A phenylalanine in a loop, flanked by two helices, was the most distinctive feature of this binding site: a large aromatic side chain at the edge of a surface that mixed hydrophobic residues, acids and amides.

The target was tellurite resistance protein TerB from Clostridiaceae, in a sequence that may be one domain of it: MFINEFNKRESIIFINLVQALANADEVFAHSEQILIDDYIKELSLNNETIEKLTYESAIEELSSSTDRIKNILYFELLGLALADGSYDEKEIKLLDNIAYKLNIDNAKQQDFINYFKMTKNVNDFITMNPECKIKLLKETAMDLI
The binder was a 76-residue minibinder, which began as: NARELLEAVIAAARSFLAAASDDADSSEYRIMRKFLKVVERNSDTMTDEDKLEVAALLVQKLQELMEKRAARRRRQ

The two are predicted to dock like this:
């Protein structure tokens, strides 16, 4: 939703963290690669070699980014984890560690979680105009980040 | 009509949130207030079908908040 605000280096970090989140969930290896390829295309990285980073290196590098970028990164990873419907213990633990390492405000973490809970039913209304749905969801999120 | 129904549901949701002042700073109530504002701001660009679906969603969410508040008060 807001990944267009990442610079190139932040985009590479995000891809590595999506991979780390996907690897925590053992079930969806093929669909995870399709998802990662879609992110690479959206971030305009599809003609580049994506540097592989360890989790710790990715987090350490992100520490110099603004609070807004850190909040966006956590928001997008959380939304991804909740979208697959399982949100298992491994994903929860990884996301909690990311939030701790990035110093994401606890109130903001709770706001993001409750945002995704509220909007779940909007995603379930399949007859609703997709452009209207996306606009309502994005405008609601803009003030939380 | 769909516009009047959506407006009535928004008004009902706002009335509940105001009456539930003991939870006024809760994250869920804050996010609901933001969503209501966004829906109201965009209502003129929504089709009648979209208005009805958003109204139904709002009724469902309001009922969930009402039940959660009732459950918390029973435990107190």
């Amino acid at each position: 939703m807001f990944i267009n605000e990442f610079n190139k280096r932040e985009s590479i970090i995000f891809i590595n963290l999506v991979q780390a989140l996907a690897n925590a969930d053992e079930v969806f290896a093929h669909s995870e690669q399709i998802l990662i390829d879609d992110y690479i295309k959206e971030l305009s990285l599809n003609n580049e070699t994506i540097e592989k980073l360890t989790y710790e290196s990715a987090i350490e590098e992100l520490s110099s980014s603004t609070d807004r970028i850190k909040n966006i990164l956590y928001f997008e990873l959380l939304g991804l984890a909740l979208a697959d419907g399982s949100y298992d213990e491994k994903e929860i633990k990884l996301l909690d560690n990311i939030a701790y390492k990035l110093n994401i405000d606890n109130a903001k973490q709770q706001d993001f979680i409750n945002y995704f809970k509220m909007t779940k039913n909007v995603n379930d209304f399949i007859t609703m105009n997709p452009e209207c749905k996306i606009k309502l969801l994005k405008e609601t999120a803009m003030d939380l980040i | 009509n769909a516009r009047e129904l959506l407006e009535a549901v928004i008004a009902a949701a706002r009335s509940f949130l105001a009456a539930a002042s003991d939870d006024a700073d809760s994250s869920e109530y804050r996010i609901m207030r933001k969503f209501l504002k966004v829906v109201e701001r965009n209502s003129d660009t929504m089709t009648d079908e979209d208005k009805l679906e958003v109204a139904a969603l709002l009724v469902q969410k309001l009922q969930e908040l009402m039940e959660k508040r009732a459950a918390r008060r029973r435990r107190q």

That phenylalanine was the target's Phe125. Helix 2 of the binder ran from Ser27 and Arg30, which bonded to the target's Asp111, to Arg41 and Asn42, which engaged Glu139. Helix 3 placed Glu53 and Leu57 around Thr127, Met128 and Phe125. The structures described here were models, and every change in binding was a computed forecast that no experiment had tested. Each variant was compared with the reference, the best design up to that point.

The first variant carried Ala56→Glu on binder helix 3. In the reference, Ala56 made no lasting contact with the target. The variant was predicted to bind about equally well, so the reference was kept. Glu56 found no steady partner either, which probably explains why the added charge mattered little.

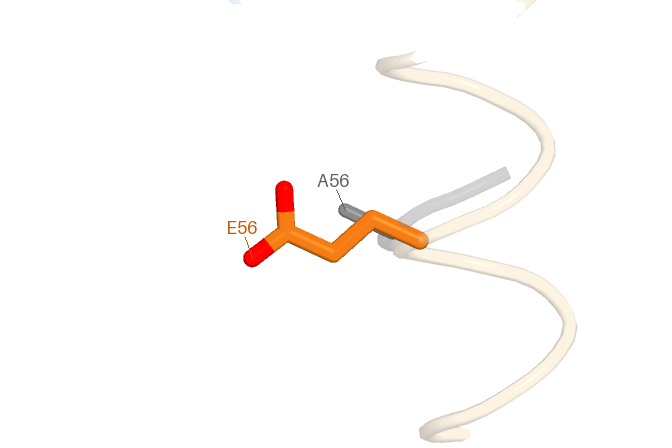
Ala56→Glu, with the old side chain in gray and the new one in orange; target residues are shown in blue in these close-ups, but none lay near enough to be drawn here. Only one of the repeated predictions is pictured each time, with dashes for its possible hydrogen bonds; the text follows the consensus of the predictions, so the two can differ.

Asp25→Gly altered a binder loop just before helix 2, where Asp25 had no steady contact with the target. Predicted binding was again about the same, and the mutation was not kept. Gly25 made no contact of its own, although the binder's Met46 now rested against the target's Cys132. The position probably lay too far from the target to have much direct effect.

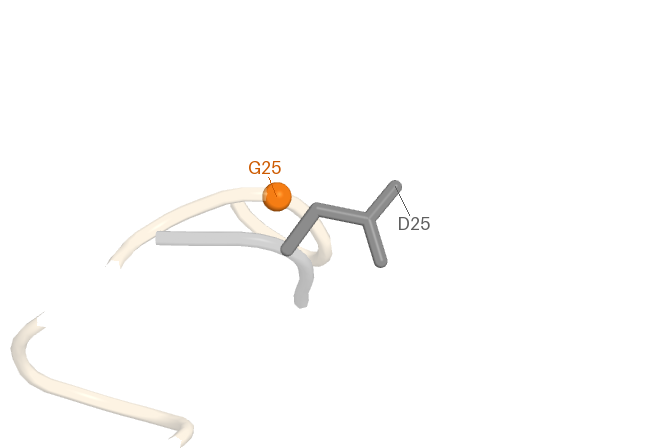
Asp25→Gly in the binder loop, with no target residue near enough to be drawn.

Asp50→Tyr came at the start of helix 3. Asp50 had sat against the target's Met128 and Cys132, and its side chain had hydrogen-bonded to the backbone of Asn129. The variant was predicted to bind neither better nor worse, and the reference stood. Tyr50 kept the backbone hydrogen bond, added one to the Asn129 side chain and reached Thr127. Meanwhile, Glu53 and Val54 lost their packing against Met128, and Leu57 lost Val122. These gains and losses may have roughly cancelled.

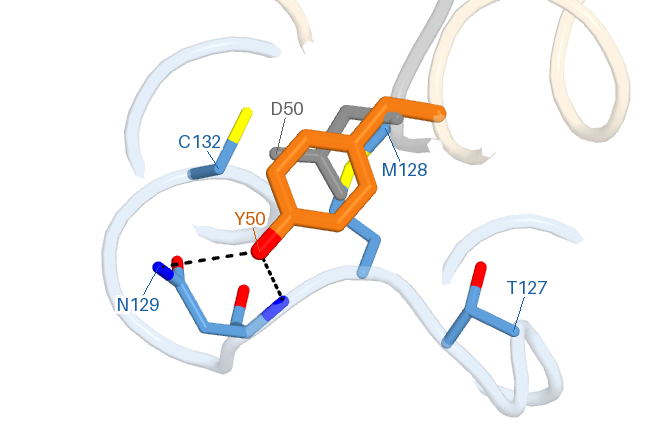
Asp50→Tyr near the target's Thr127, Met128, Asn129 and Cys132.

Lys34→Pro fell in the middle of helix 2, where the lysine had lain along the target's Leu144. This variant was predicted to bind worse and was dropped. The model did not settle on a reliable placement, so there were no new contacts to interpret. Proline disrupts helices when placed inside them, and that is the likely reason.

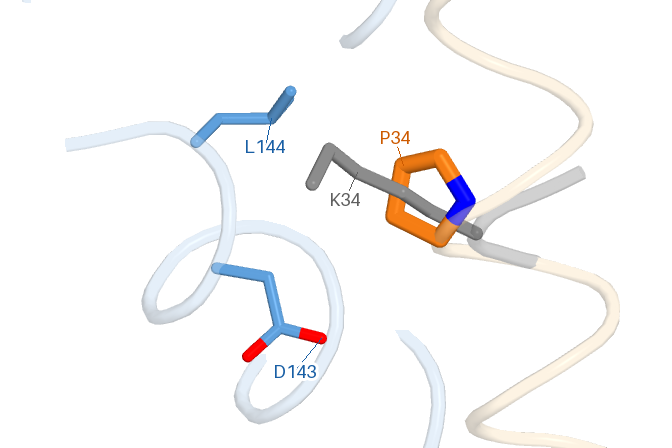
Lys34→Pro near the target's Asp143 and Leu144.

Leu57→Ile exchanged one aliphatic side chain for another of equal size on helix 3, where Leu57 covered the target's Val122 and Phe125. No real difference in binding was predicted, and leucine stayed. Ile57 met the same two residues, consistent with a swap that preserved both size and hydrophobicity.

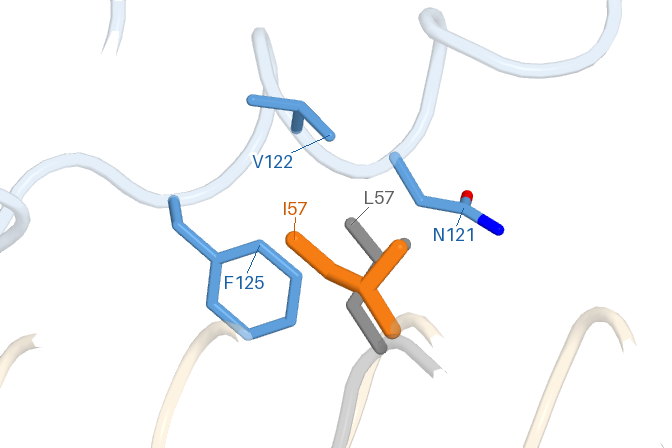
Leu57→Ile near the target's Asn121, Val122 and Phe125.

Gln60→Asn shortened an amide side chain further along helix 3, where Gln60 had only grazed the target's Asn121. The variant was predicted to bind better, and Asn60 became part of the reference. The new residue itself merely brushed Phe125. Elsewhere, Val39 met Leu136, Met46 met Cys132 and Ala56 met Phe125, while Lys61 lost Met118. The added hydrophobic contact may have helped, but the contacts do not show how Asn60 would have caused it.

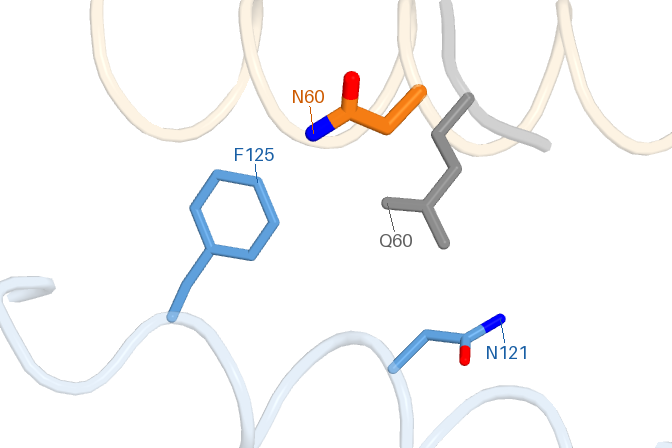
Gln60→Asn near the target's Asn121 and Phe125.

Leu57→Ile was then tried again, now alongside Asn60. In this reference, Leu57 touched the target's Asn121, Val122 and Phe125. The variant was once more predicted to bind about as well as the reference, which remained unchanged. Ile57 kept only Phe125, and the Val39 and Ala56 contacts disappeared, but Glu28, Ile31 and Lys61 gained contacts with Asn114, Tyr115 and Met118, respectively. As before, the similar size and hydrophobicity of the two side chains probably limited the effect.

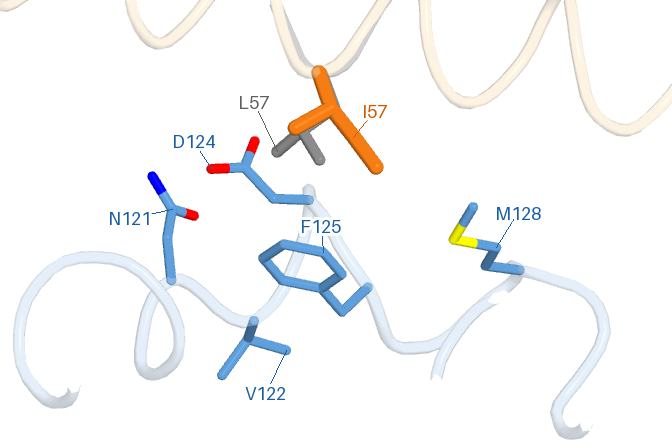
Leu57→Ile in the Asn60 background, near the target's Asn121, Val122, Asp124, Phe125 and Met128.

Val38→Leu enlarged a side chain on helix 2 that lay against the target's Leu136, Glu139 and Thr140. The variant was predicted to bind far worse, and valine was retained. No dependable pose emerged, so the cause could not be read from contacts. The extra bulk was probably too much for a position already close to three target residues.

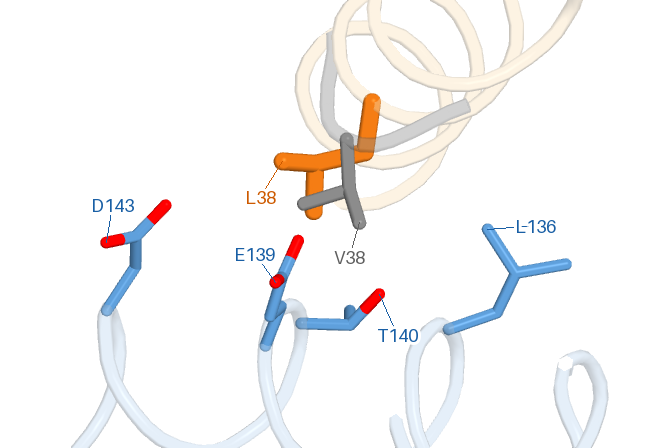
Val38→Leu near the target's Leu136, Glu139, Thr140 and Asp143.

Ile31→Phe/Arg41→Met changed two positions on helix 2. Ile31 had packed among the target's Asp111, Met118 and Leu144, while Arg41 had formed salt bridges with Glu139 and Asp143. Together, the mutations were predicted to make binding worse, and neither was adopted. Phe31 reached Asn114, Tyr115, Met118, Thr140 and Leu144, and the binder's Lys34 formed a salt bridge with Asp111, but Met41 had no steady partner. Loss of the arginine's charge is a plausible reason, although the pair does not separate the two effects.

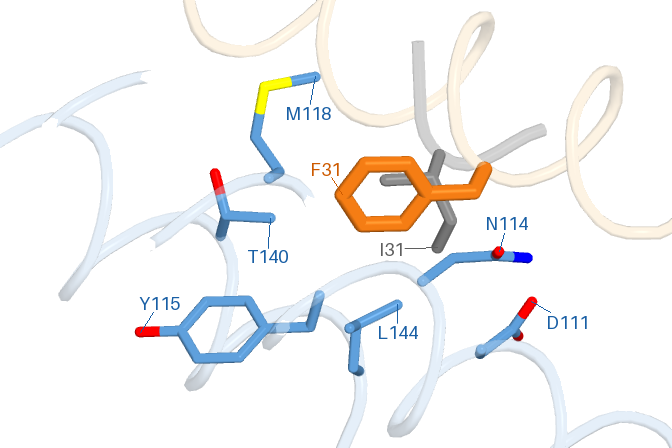
Ile31→Phe, from the variant that also carried Arg41→Met, near the target's Asp111, Asn114, Tyr115, Met118, Thr140 and Leu144.

Val38→Ala/Val39→Ala trimmed two neighbors on helix 2. Val38 had covered the target's Leu136, Glu139 and Thr140, and Val39 had added to the cover over Leu136. The double variant was predicted to bind worse and was set aside. Both alanines only skimmed the residues that the valines had covered, though Met46 moved onto Leu136. Shrinking both side chains at once probably cost too much hydrophobic contact; how much each contributed is unknown.

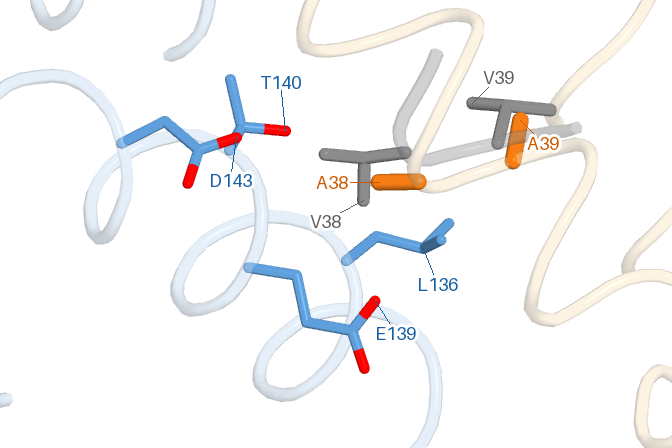
Val38→Ala/Val39→Ala near the target's Leu136, Glu139, Thr140 and Asp143.

Val54→Thr put a hydroxyl group into a side chain of similar size on helix 3, where Val54 rested against the target's Met128. This variant was predicted to bind better, and Thr54 joined the reference. It still rested against Met128. The binder's Glu53 exchanged its hydrogen bond with Thr127 for one to the backbone of Asn129, and Phe35 moved from Met118 to Leu136. These shifts do not clearly explain the gain.

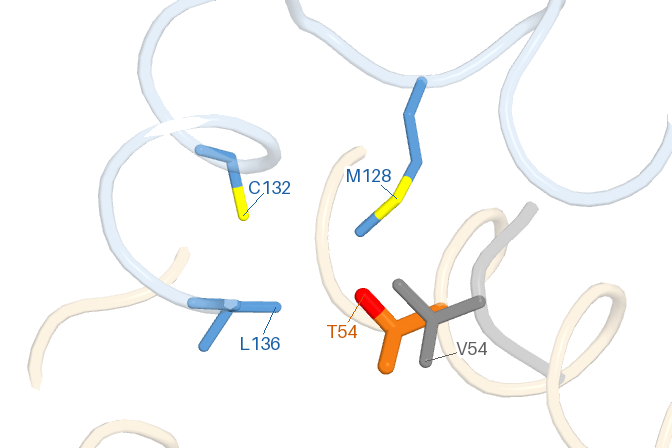
Val54→Thr near the target's Met128, Cys132 and Leu136.

Asn42→Asp replaced a neutral amide with an acid near the end of helix 2. Asn42 had hydrogen-bonded to the target's Lys135 and Glu139 and lain against Leu136. A far worse binder was predicted, so asparagine stayed. No trustworthy pose was obtained. A negative charge beside Glu139 was probably repelled, and Lys135 evidently did not make up for it.

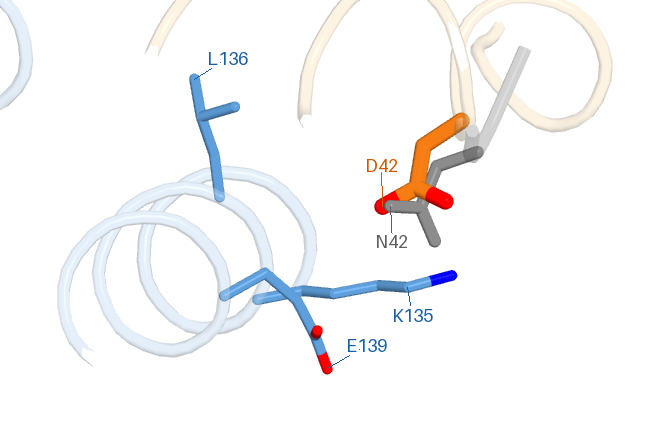
Asn42→Asp near the target's Lys135, Leu136 and Glu139.

Ile31→Lys placed a charged, flexible side chain on helix 2 where isoleucine had packed among the target's Asp111, Asn114, Met118 and Leu144. The variant was predicted to bind far worse and was rejected. Its pose was not reliable. Although Asp111 was near, the lysine was probably a poor replacement for hydrophobic contact with Met118 and Leu144.

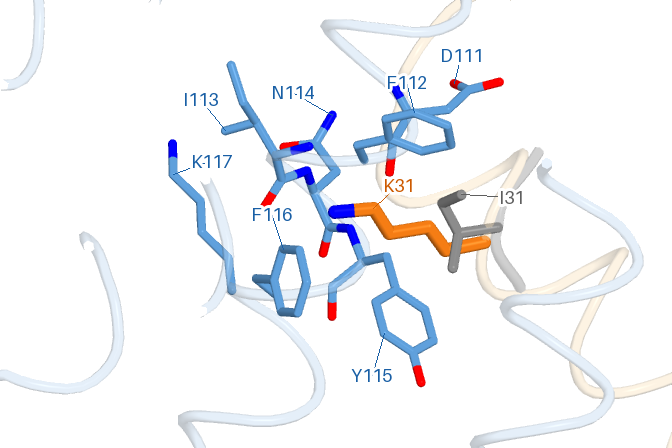
Ile31→Lys, laid onto the earlier design's pose, near the target's Asp111, Phe112, Ile113, Asn114, Tyr115, Phe116 and Lys117.

Ile31→Val made the same side chain slightly smaller but left it hydrophobic; the isoleucine's contacts were again Asp111, Asn114, Met118 and Leu144. The variant was predicted to bind better, and Val31 entered the reference. It kept all four contacts and added Tyr115, while Phe35 returned to Met118 and Val39 to Leu136. The smaller side chain probably fitted without giving up hydrophobic cover.

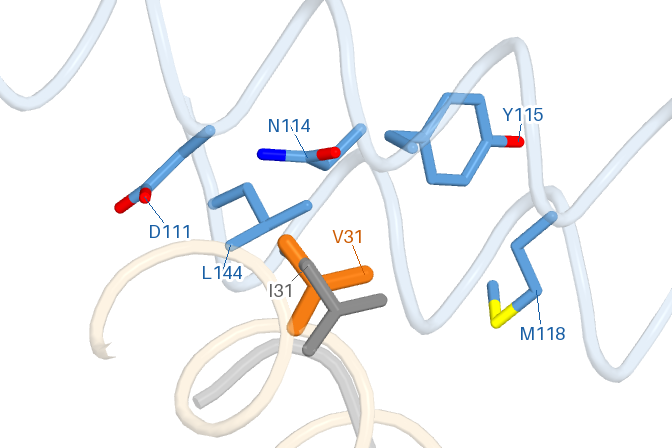
Ile31→Val near the target's Asp111, Asn114, Tyr115, Met118 and Leu144.

Arg41→Phe replaced the helix 2 arginine that formed salt bridges with the target's Glu139 and Asp143. The variant was predicted to bind far worse, and arginine was kept. Phe41 only grazed Glu139, and Val31 lost Leu144. Lys37 did form a salt bridge with Asp143, but an uncharged ring probably could not replace arginine's pairing with two acids.

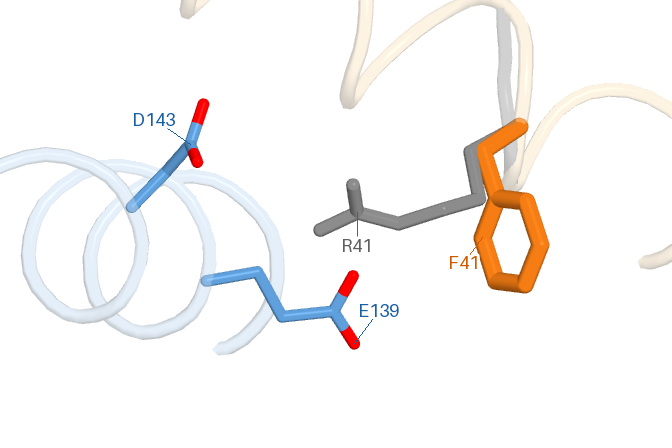
Arg41→Phe near the target's Glu139 and Asp143.

Val38→Ala/Lys61→Glu joined a smaller residue on helix 2 to a charge reversal on helix 3. Val38 had touched the target's Leu136, Glu139 and Thr140; Lys61 had lightly met Met118 and Asn121. The pair was predicted to bind better, and both mutations were carried forward. Ala38 still covered Leu136, and Glu61 hydrogen-bonded to Asn121. That new polar contact may have helped, but neither mutation can be credited separately.

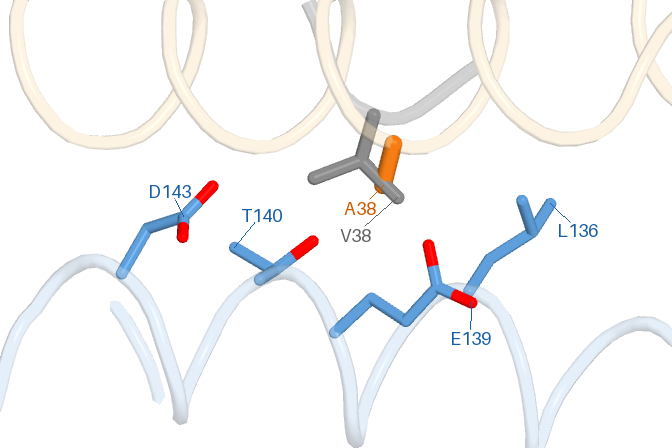
Val38→Ala, from the variant that also carried Lys61→Glu, near the target's Leu136, Glu139, Thr140 and Asp143.

Arg41→Met/Asp50→Val removed a charge from each of two helices. Arg41 had paired with the target's Glu139 and Asp143, and Asp50 had sat against Cys132. The variant was predicted to bind worse, leaving the reference in place. Met41 and Val50 made only light contact, while Lys37 again paired with Asp143. Loss of Arg41's salt bridges probably contributed, but the share due to Val50 remains unknown.

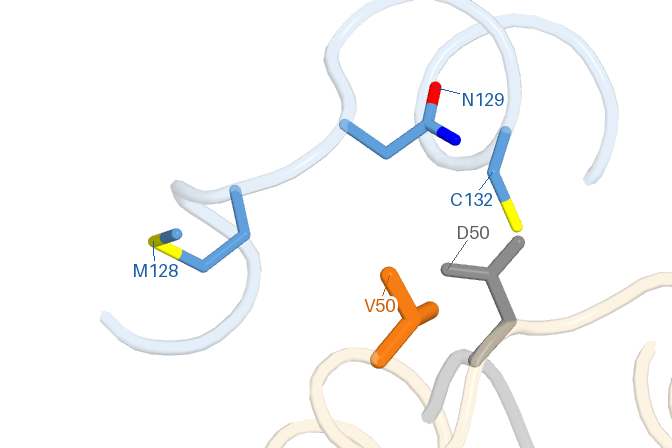
Asp50→Val, from the variant that also carried Arg41→Met, near the target's Met128, Asn129 and Cys132.

The best design overall therefore carried Ile31→Val, Val38→Ala, Val54→Thr, Gln60→Asn and Lys61→Glu, and was predicted to bind far better than the starting design: NARELLEAVIAAARSFLAAASDDADSSEYRVMRKFLKAVERNSDTMTDEDKLETAALLVNELQELMEKRAARRRRQ

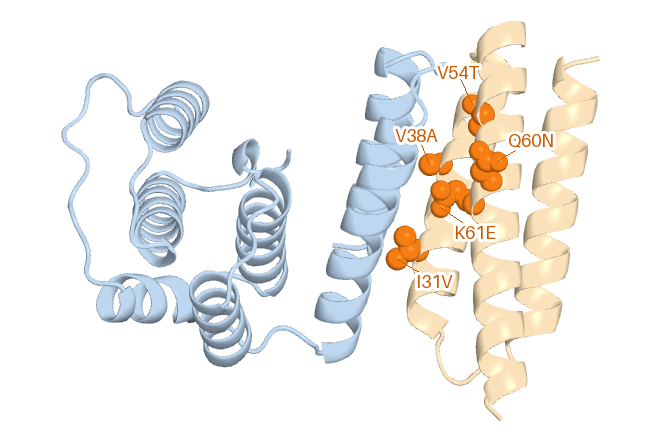
The whole final complex, with the target in pale blue, the binder in pale orange and the side chains that differ from the start as orange spheres.

For this target, the predictions favored a helix 2 that combined modest hydrophobic side chains with well-placed polar ones. Position 31 suited valine, among Asp111, Tyr115, Met118 and Leu144; lysine was strongly disfavored, while phenylalanine was seen only alongside the loss of Arg41. Position 38 had no room for leucine. Alanine was acceptable there with Val39 intact and Glu61 present, but its own effect was never isolated. Arg41 was best kept to face Glu139 and Asp143, since phenylalanine was far worse and both variants with methionine, each paired with another mutation, were worse. Asn42 was best left neutral beside Glu139, and proline was best avoided at position 34.

On helix 3, the predictions favored threonine at position 54 against Met128 and asparagine at position 60, for reasons the contacts leave open. Leucine and isoleucine served equally well at position 57, against Phe125. Glutamate at position 61 could bond to Asn121, though its benefit was not separated from that of Ala38. Position 50 accepted aspartate or tyrosine, while valine was tested only together with Met41. Ser27 and Arg30, facing Asp111, and Glu53, facing Thr127, were never mutated; their contacts in the final model make them sensible to keep, but their importance was not tested.